The target is a ketosteroid isomerase-like protein from Rhizomicrobium.

Target sequence: MRPAQIFAALATLAAATMGAYAAPKDELIATDKAFSEMSAEKGMHAAFLAYMTDDARLFQGPTPPLSGKAAIAAAFAEEEKSPHYKAQKLTWTPLEAEASSDGTLGWTRGTWVYTVPGEKDAPIKVTGYYVTEWRRQTDGSYKFCLDIGGADKH

Starting nanobody, numbered sequentially along the chain: QVQLVESGGGSVQAGGSLRLSCAASGNTSGTLYMGWFRQAPGKEREGVAALMKKFGVPYYADSVKGRFTVSLDNAKNTVYLQMNSLKPEDTALYYCAATYDYVDDLDSFKRKVDYWGQGTQVTVSA

Modelled complex:
């Protein structure tokens, strides 16, 4: 066996093992990034509906959460009556994740940016923070079951 | 067609509390902001509090910060103004307002209001 073949095999194995065994927290960060990218590309309501569990909870202020995909979809449909909905952008940056030892449950946290058209083409920008709780599905993907956040005061 | 229905106004002694309600119906159910303005006799209507409905982001006039709280019941599309530690200078006709537009502050909200309520009187005696 030539030394070059041994090094190529080791490099291939190292790349394969790193890709195949990504830590659950790295999978959560990647999932949350994809969620944000879908929000930017397809709209925030489409992204939320695609990434949530059927029993998801969305918290908005001190009121009880919106509970379940059907109720959340109905609330989204109501917001879409706004003539400005399609100009609204919500994106976020995952900063940290942790998962249970078996990877079945985990959370991500980060910061969000909500942008809409403002006066004289200057966009209005609202920023804030979030925590999203994720549940691993039977197909191995993650969907969020709980989402909560708040806006920065500025 | 579009209606904002206010309730909860009345008279109270200084230091007391009142809770105003504003129920939205019709086309206002899709508005992005709801909030409260007030007008004392001889003064211009001024912003008191507003709520960005989607994220529950509140905005307050400096004169009411820490005393008033704006909140929303999403299921009823109803905005509330909890008014604590009331002062005689809070005496005014209070108006509910709603807009489909995004706003930076209470002054921009005032310029962009799509719907006004009829107003409810709050009187605070010394």
């Amino acid at each position: 066996m030539r030394p070059a073949q041994i090094f190529a095999a080791l490099a291939t194995l190292a790349a394969a093992t790193m890709g195949a065994y990504a830590a659950p927290k790295d999978e959560l960060i990647a999932t949350d990034k994809a969620f944000s990218e879908m929000s930017a590309e397809k709209g925030m309501h489409a992204a939320f509906l695609a990434y949530m569990t059927d029993d998801a909870r969305l918290f908005q202020g001190p009121t009880p959460p919106l509970s379940g995909k059907a109720a959340i979809a109905a609330a989204f449909a109501e917001e879409e009556k706004s003539p400005h909905y399609k100009a609204q952008k919500l994106t976020w940056t995952p900063l940290e994740a942790e998962a249970s030892s078996d990877g079945t449950l985990g959370w991500t946290r980060g910061t969000w940016v909500y942008t809409v058209p403002g006066e004289k083409d200057a966009p209005i920008k609202v920023t804030g923070y979030y925590v999203t709780e994720w549940r691993r599905q039977t197909d191995g993907s993650y969907k969020f079951c709980l989402d909560i956040g708040g806006a920065d005061k500025h | 067609q579009v209606q904002l229905v206010e309730s909860g106004g009345g008279s109270v002694q200084a230091g007391g509390s009142l809770r105003l309600s504003c129920a939205a119906s019709g086309n206002t159910s899709g508005t992005l902001y709801m909030g409260w303005f007030r007008q004392a006799p001889g003064k211009e209507r001024e912003g008191v509090a507003a709520l960005m409905k989607k994220f529950g982001v509140p905005y307050y006039a400096d004169s009411v910060k820490g005393r008033f709280t704006v909140s929303l019941d999403n299921a009823k599309n109803t905005v509330y103004l909890q008014m604590n530690s009331l002062k005689p200078e809070d005496t005014a006709l209070y108006y509910c307002a709603a807009t489909y537009d995004y706003v930076d502050d209470l002054d921009s909200f005032k310029r962009k209001v799509d719907y006004w309520g009829q107003g409810t009187q709050v009187t605070v005696s010394a």

Every structure and outcome here is a computed prediction, and no binding was measured.

## Mutant 1

What does S29G/Y100F/V103T/K112Y, spanning CDR1 and CDR3, do to the starting nanobody?

Result: It is predicted to bind worse, with no reliable pose. The original S29, Y100 and K112 meet target E78, P83 and E119, respectively. Tyrosine cannot keep K112's salt bridge, but no single replacement can be blamed. The start remains the working design.

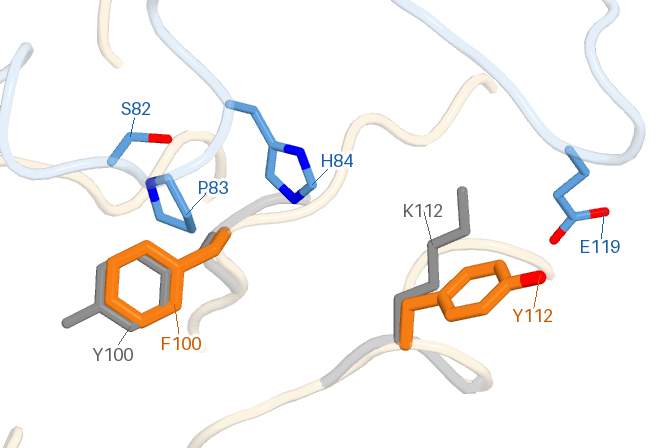
Y100F and K112Y laid onto the earlier pose near target S82, P83, H84 and E119, with old side chains gray, new ones orange and target residues blue. Here and below, any dashes link polar atoms that lie close in one sampled model; a bond that most other predictions lack is treated as absent in the text.

## Mutant 2

How does K53Y/D101E, in CDR2 and CDR3, fare?

Result: Predicted binding is worse, and the nanobody cannot be placed with confidence. Binder K53 only grazes target Q60, whereas D101 hydrogen-bonds to target H84. A longer glutamate might disturb that bond. Neither replacement is kept.

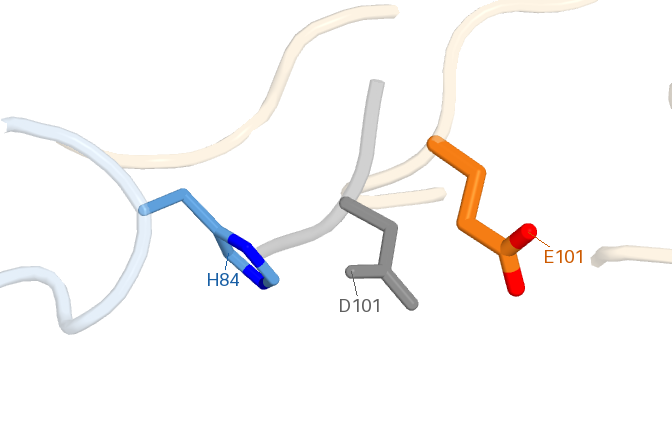
D101E beside target H84.

## Mutant 3

What follows from Y100E/D104S, both in CDR3?

Result: This mutant is predicted to bind better and becomes the working design. Binder position 100 trades packing on target P83 for a backbone hydrogen bond to H84, while S104 still lies against target I124. Binder L32 and M52 gain contacts with target H84 and V126, respectively, although D101 loses its hold on H84. The credit belongs to the pair.

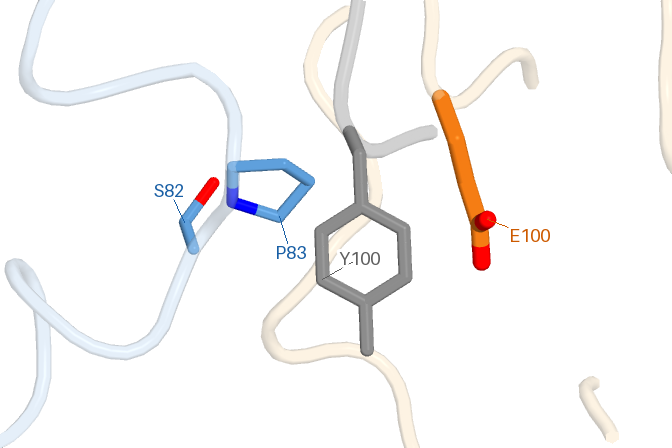
Y100E near target S82 and P83.

## Mutant 4

Does L32I/V103A/S108I/R111M, in CDR1 and CDR3, help or hurt?

Result: It is predicted to bind far worse and is dropped. No dependable pose emerges. Methionine cannot form R111's salt bridge to target E119, and isoleucine reshapes a side chain resting on target H84. Either could contribute.

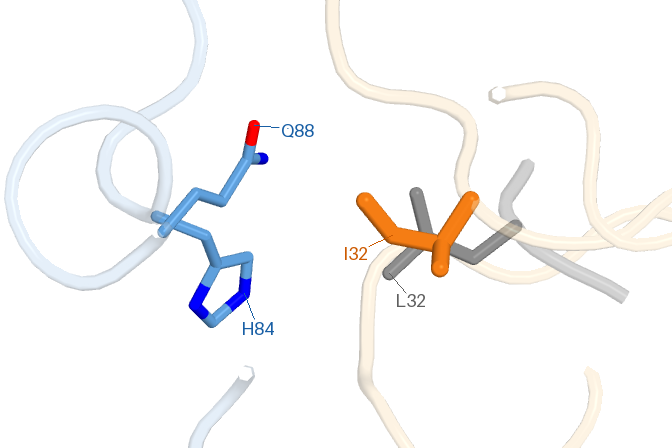
L32I near target H84 and Q88.

## Mutant 5

What happens with V57R/P58L/Y59F in CDR2, together with D101E?

Result: The prediction is worse binding, so the working design stands. Binder R57 keeps valine's contact with target H154, adds a hydrogen bond to it and reaches V126. The other three new residues make no lasting contact. The added interactions do not explain the decline.

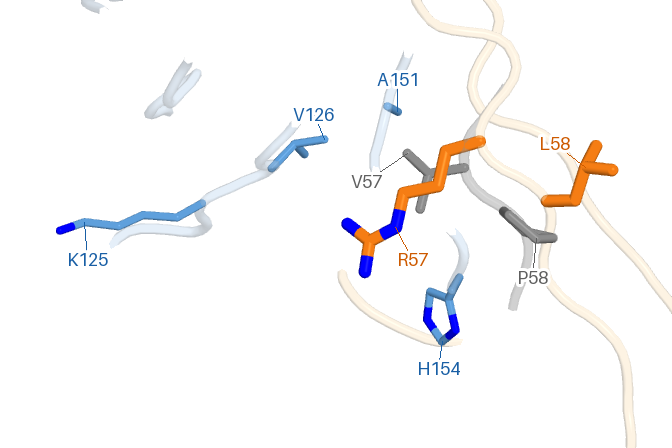
V57R and P58L near target K125, V126, A151 and H154.

## Mutant 6

What about L32F/P58A/V103L/R111Y, across all three CDRs?

Result: It is expected to bind worse and is set aside. Binder F32 touches target Q88 as well as H84, but Y102 loses its hydrogen bond to Q88, and Y111 gives up the salt bridge to target E119. Those polar losses may outweigh the extra packing.

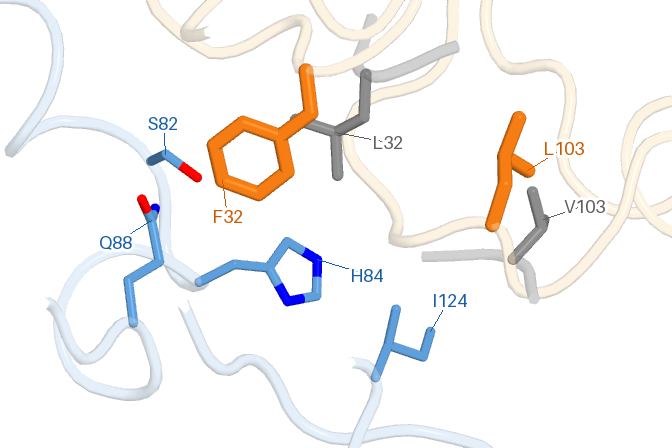
L32F and V103L near target S82, H84, Q88 and I124.

## Mutant 7

How does F55W, a larger aromatic in CDR2, compare?

Result: Predicted binding is better, and W55 joins the working design. Tryptophan keeps phenylalanine's contacts with target W112 and Y114 and extends to V126. Its broader ring probably covers this hydrophobic patch more fully, and the gain comes despite binder Y102 losing its hydrogen bond to target Q88.

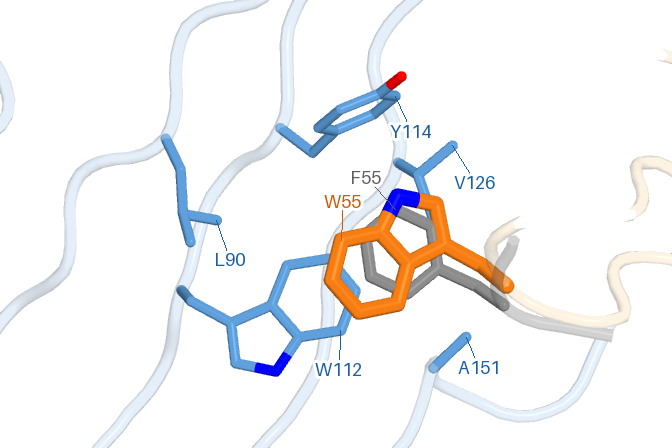
F55W among target L90, W112, Y114, V126 and A151.

## Mutant 8

What does Y102I/K112Y do in CDR3?

Result: The mutant is predicted to bind far worse and is discarded. Binder I102 still meets target H84 and V116 and exchanges P117 for I124, but loses tyrosine's hydrogen bond to the H84 backbone. Y112 forfeits the salt bridge to target E119, and the pose moves. The two effects cannot be separated.

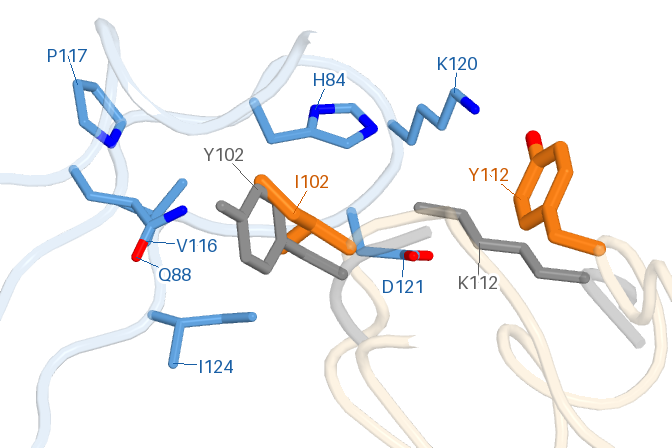
Y102I and K112Y near target H84, Q88, V116, P117, K120, D121 and I124.

## Mutant 9

Does K110R, in CDR3, make a difference?

Result: Predicted binding is about the same, and K110 stays. Neither side chain steadily touches the target, and the charge is preserved, which probably explains the indifference.

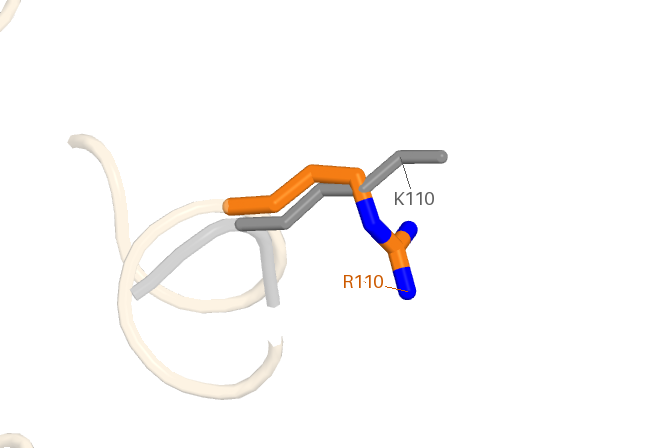
K110R, with no target residue close enough to draw.

## Mutant 10

What does Y102S do on its own?

Result: Far worse binding is predicted, so Y102 remains. Serine hydrogen-bonds to the backbone of target P117 but gives up tyrosine's bond to H84 and its packing on H84, V116 and P117. This site appears to need more bulk than serine offers.

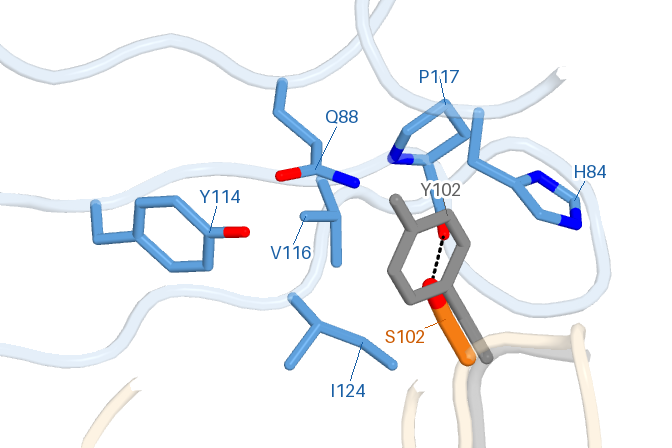
Y102S near target H84, Q88, Y114, V116, P117 and I124.

## Mutant 11

How does T31I/S108D, in CDR1 and CDR3, turn out?

Result: It is predicted to bind far worse and is not kept. Binder position 31 makes no stable contact before or after. D108 brings a negative charge close to target E119, and binder K112 stops packing there. Repulsion is the likely cause, even though binder Y102 regains its hydrogen bond to target Q88.

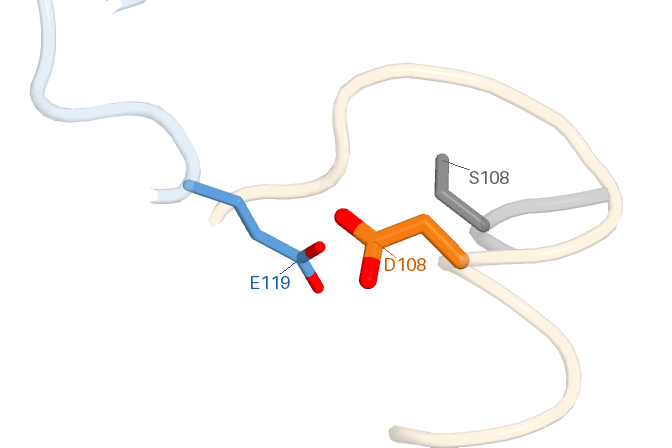
S108D beside target E119.

## Mutant 12

What is the effect of D101L in CDR3?

Result: Predicted binding is far worse, and D101 stays. Aspartate only brushes target H84 in the working design, and leucine makes no steady contact. So small a change in contacts does not account for the loss.

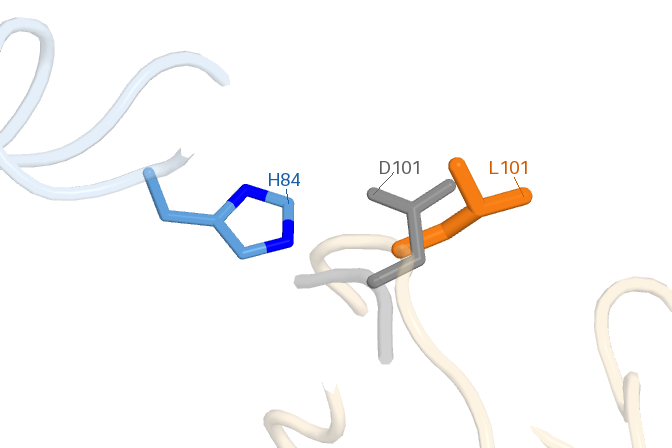
D101L near target H84.

## Mutant 13

How does V57R fare alone?

Result: It is predicted to bind worse, so V57 is retained. Arginine hydrogen-bonds to the backbone of target K125 and still touches H154, but loses valine's packing on V126. Arginine does reach V126 in mutant 5, which also falls short, so that contact may not be the whole explanation.

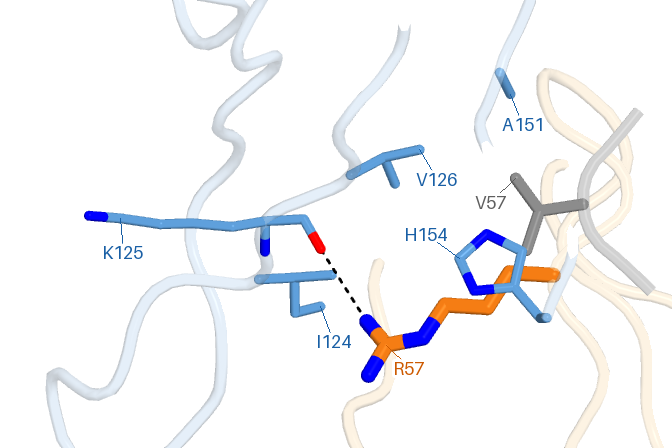
V57R near target I124, K125, V126, A151 and H154.

## Mutant 14

What happens with W55Q in CDR2?

Result: This mutant is expected to bind far worse, and W55 stays. The model finds no trustworthy pose. Smaller, polar glutamine presumably cannot replace the ring's packing on target W112, Y114 and V126, suggesting that this position is an anchor.

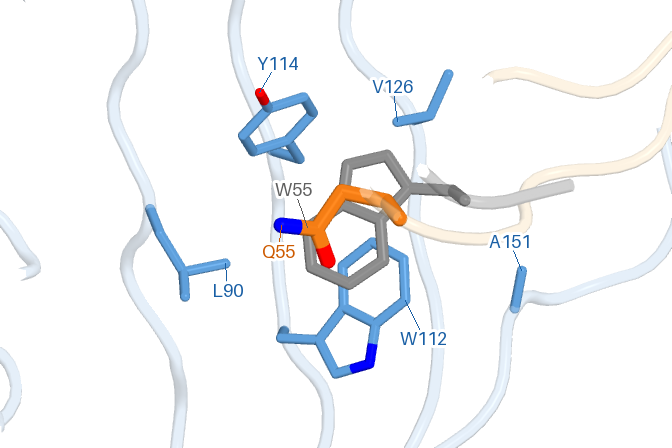
W55Q near target L90, W112, Y114, V126 and A151.

## Mutant 15

Where does V57A/E100Y/Y102N/K112Y, in CDR2 and CDR3, lead?

Result: The prediction is far worse binding, with an uncertain pose, and the working design is unchanged. The mutant shrinks two packing side chains, binder V57 and Y102, reverts position 100 and removes the charge facing target E119. Their shares in the loss are unknown.

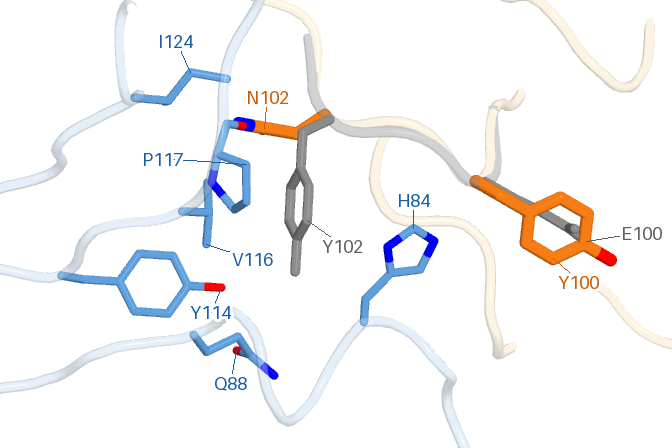
Y102N and E100Y laid onto the earlier pose near target H84, Q88, Y114, V116, P117 and I124.

## Mutant 16

What does G30L/T31I/G56D/Y102L do across the three CDRs?

Result: It is predicted to bind better, and all four replacements are carried forward. Binder L30 rests on target K81 and S82, where glycine had no steady contact. I31 stays clear of the target, and D56 grazes target P62. Binder L102 packs on target H84, Q88, V116 and I124, so tyrosine's hydrogen bond is dispensable here.

Binder D101 regains its hydrogen bond to target H84 as E100 loses its own. Binder S104 moves from target I124 to A122, and R111 switches its salt bridge from target E119 to D121. Added nonpolar packing plausibly helps, but no replacement is isolated.

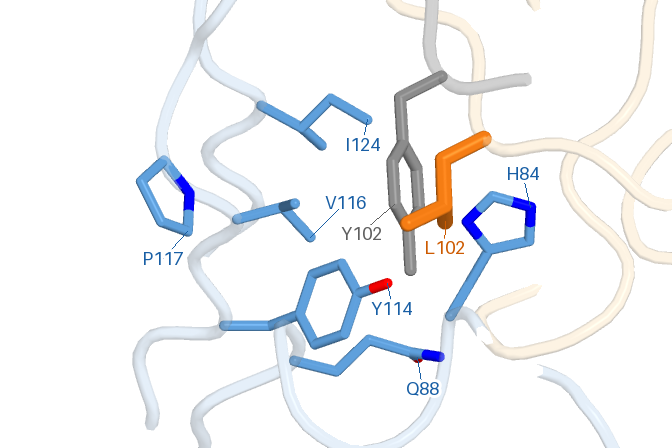
Y102L among target H84, Q88, Y114, V116, P117 and I124.

## What the target wants

The best design is mutant 16, which carries G30L/T31I/F55W/G56D/Y100E/Y102L/D104S. It is predicted to bind far better than the start, with a confidently modelled interface.

Final sequence: QVQLVESGGGSVQAGGSLRLSCAASGNTSLILYMGWFRQAPGKEREGVAALMKKWDVPYYADSVKGRFTVSLDNAKNTVYLQMNSLKPEDTALYYCAATEDLVSDLDSFKRKVDYWGQGTQVTVSA

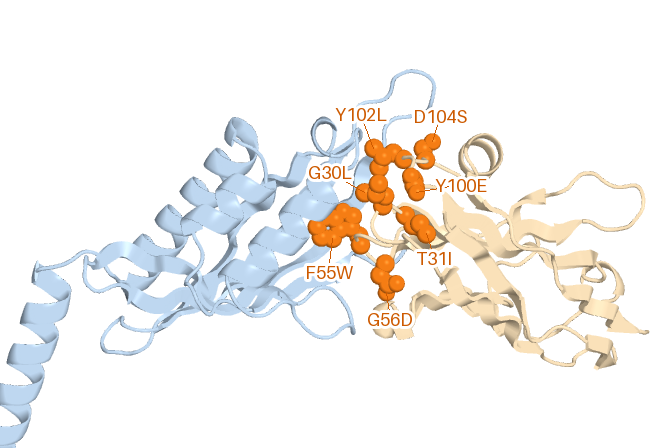
The final complex, with the target pale blue, the binder pale orange and side chains that differ from the start as orange spheres.

The predictions favor a large aromatic at binder position 55, with tryptophan the best tried, covering target L90, W112, Y114 and V126. Beside it, binder M52 and V57 pack on target V126, and K54 forms a salt bridge with target E79.

Around target H84, they favor aspartate at binder position 101, leucine at 32 and a sizeable side chain such as leucine or tyrosine at 102. Binder L30 extends the interface to target K81 and S82, though its separate value is untested. Positive charges at binder positions 111 and 112 suit the target's acidic loop at E119 and D121. Every mutant that removes one is predicted to bind worse, always alongside other changes.

The predictions argue against glutamine at binder position 55, arginine at 57, leucine at 101, serine at 102 and probably a negative charge at 108. A new hydrogen bond alone does not ensure better predicted binding, particularly when it costs packing.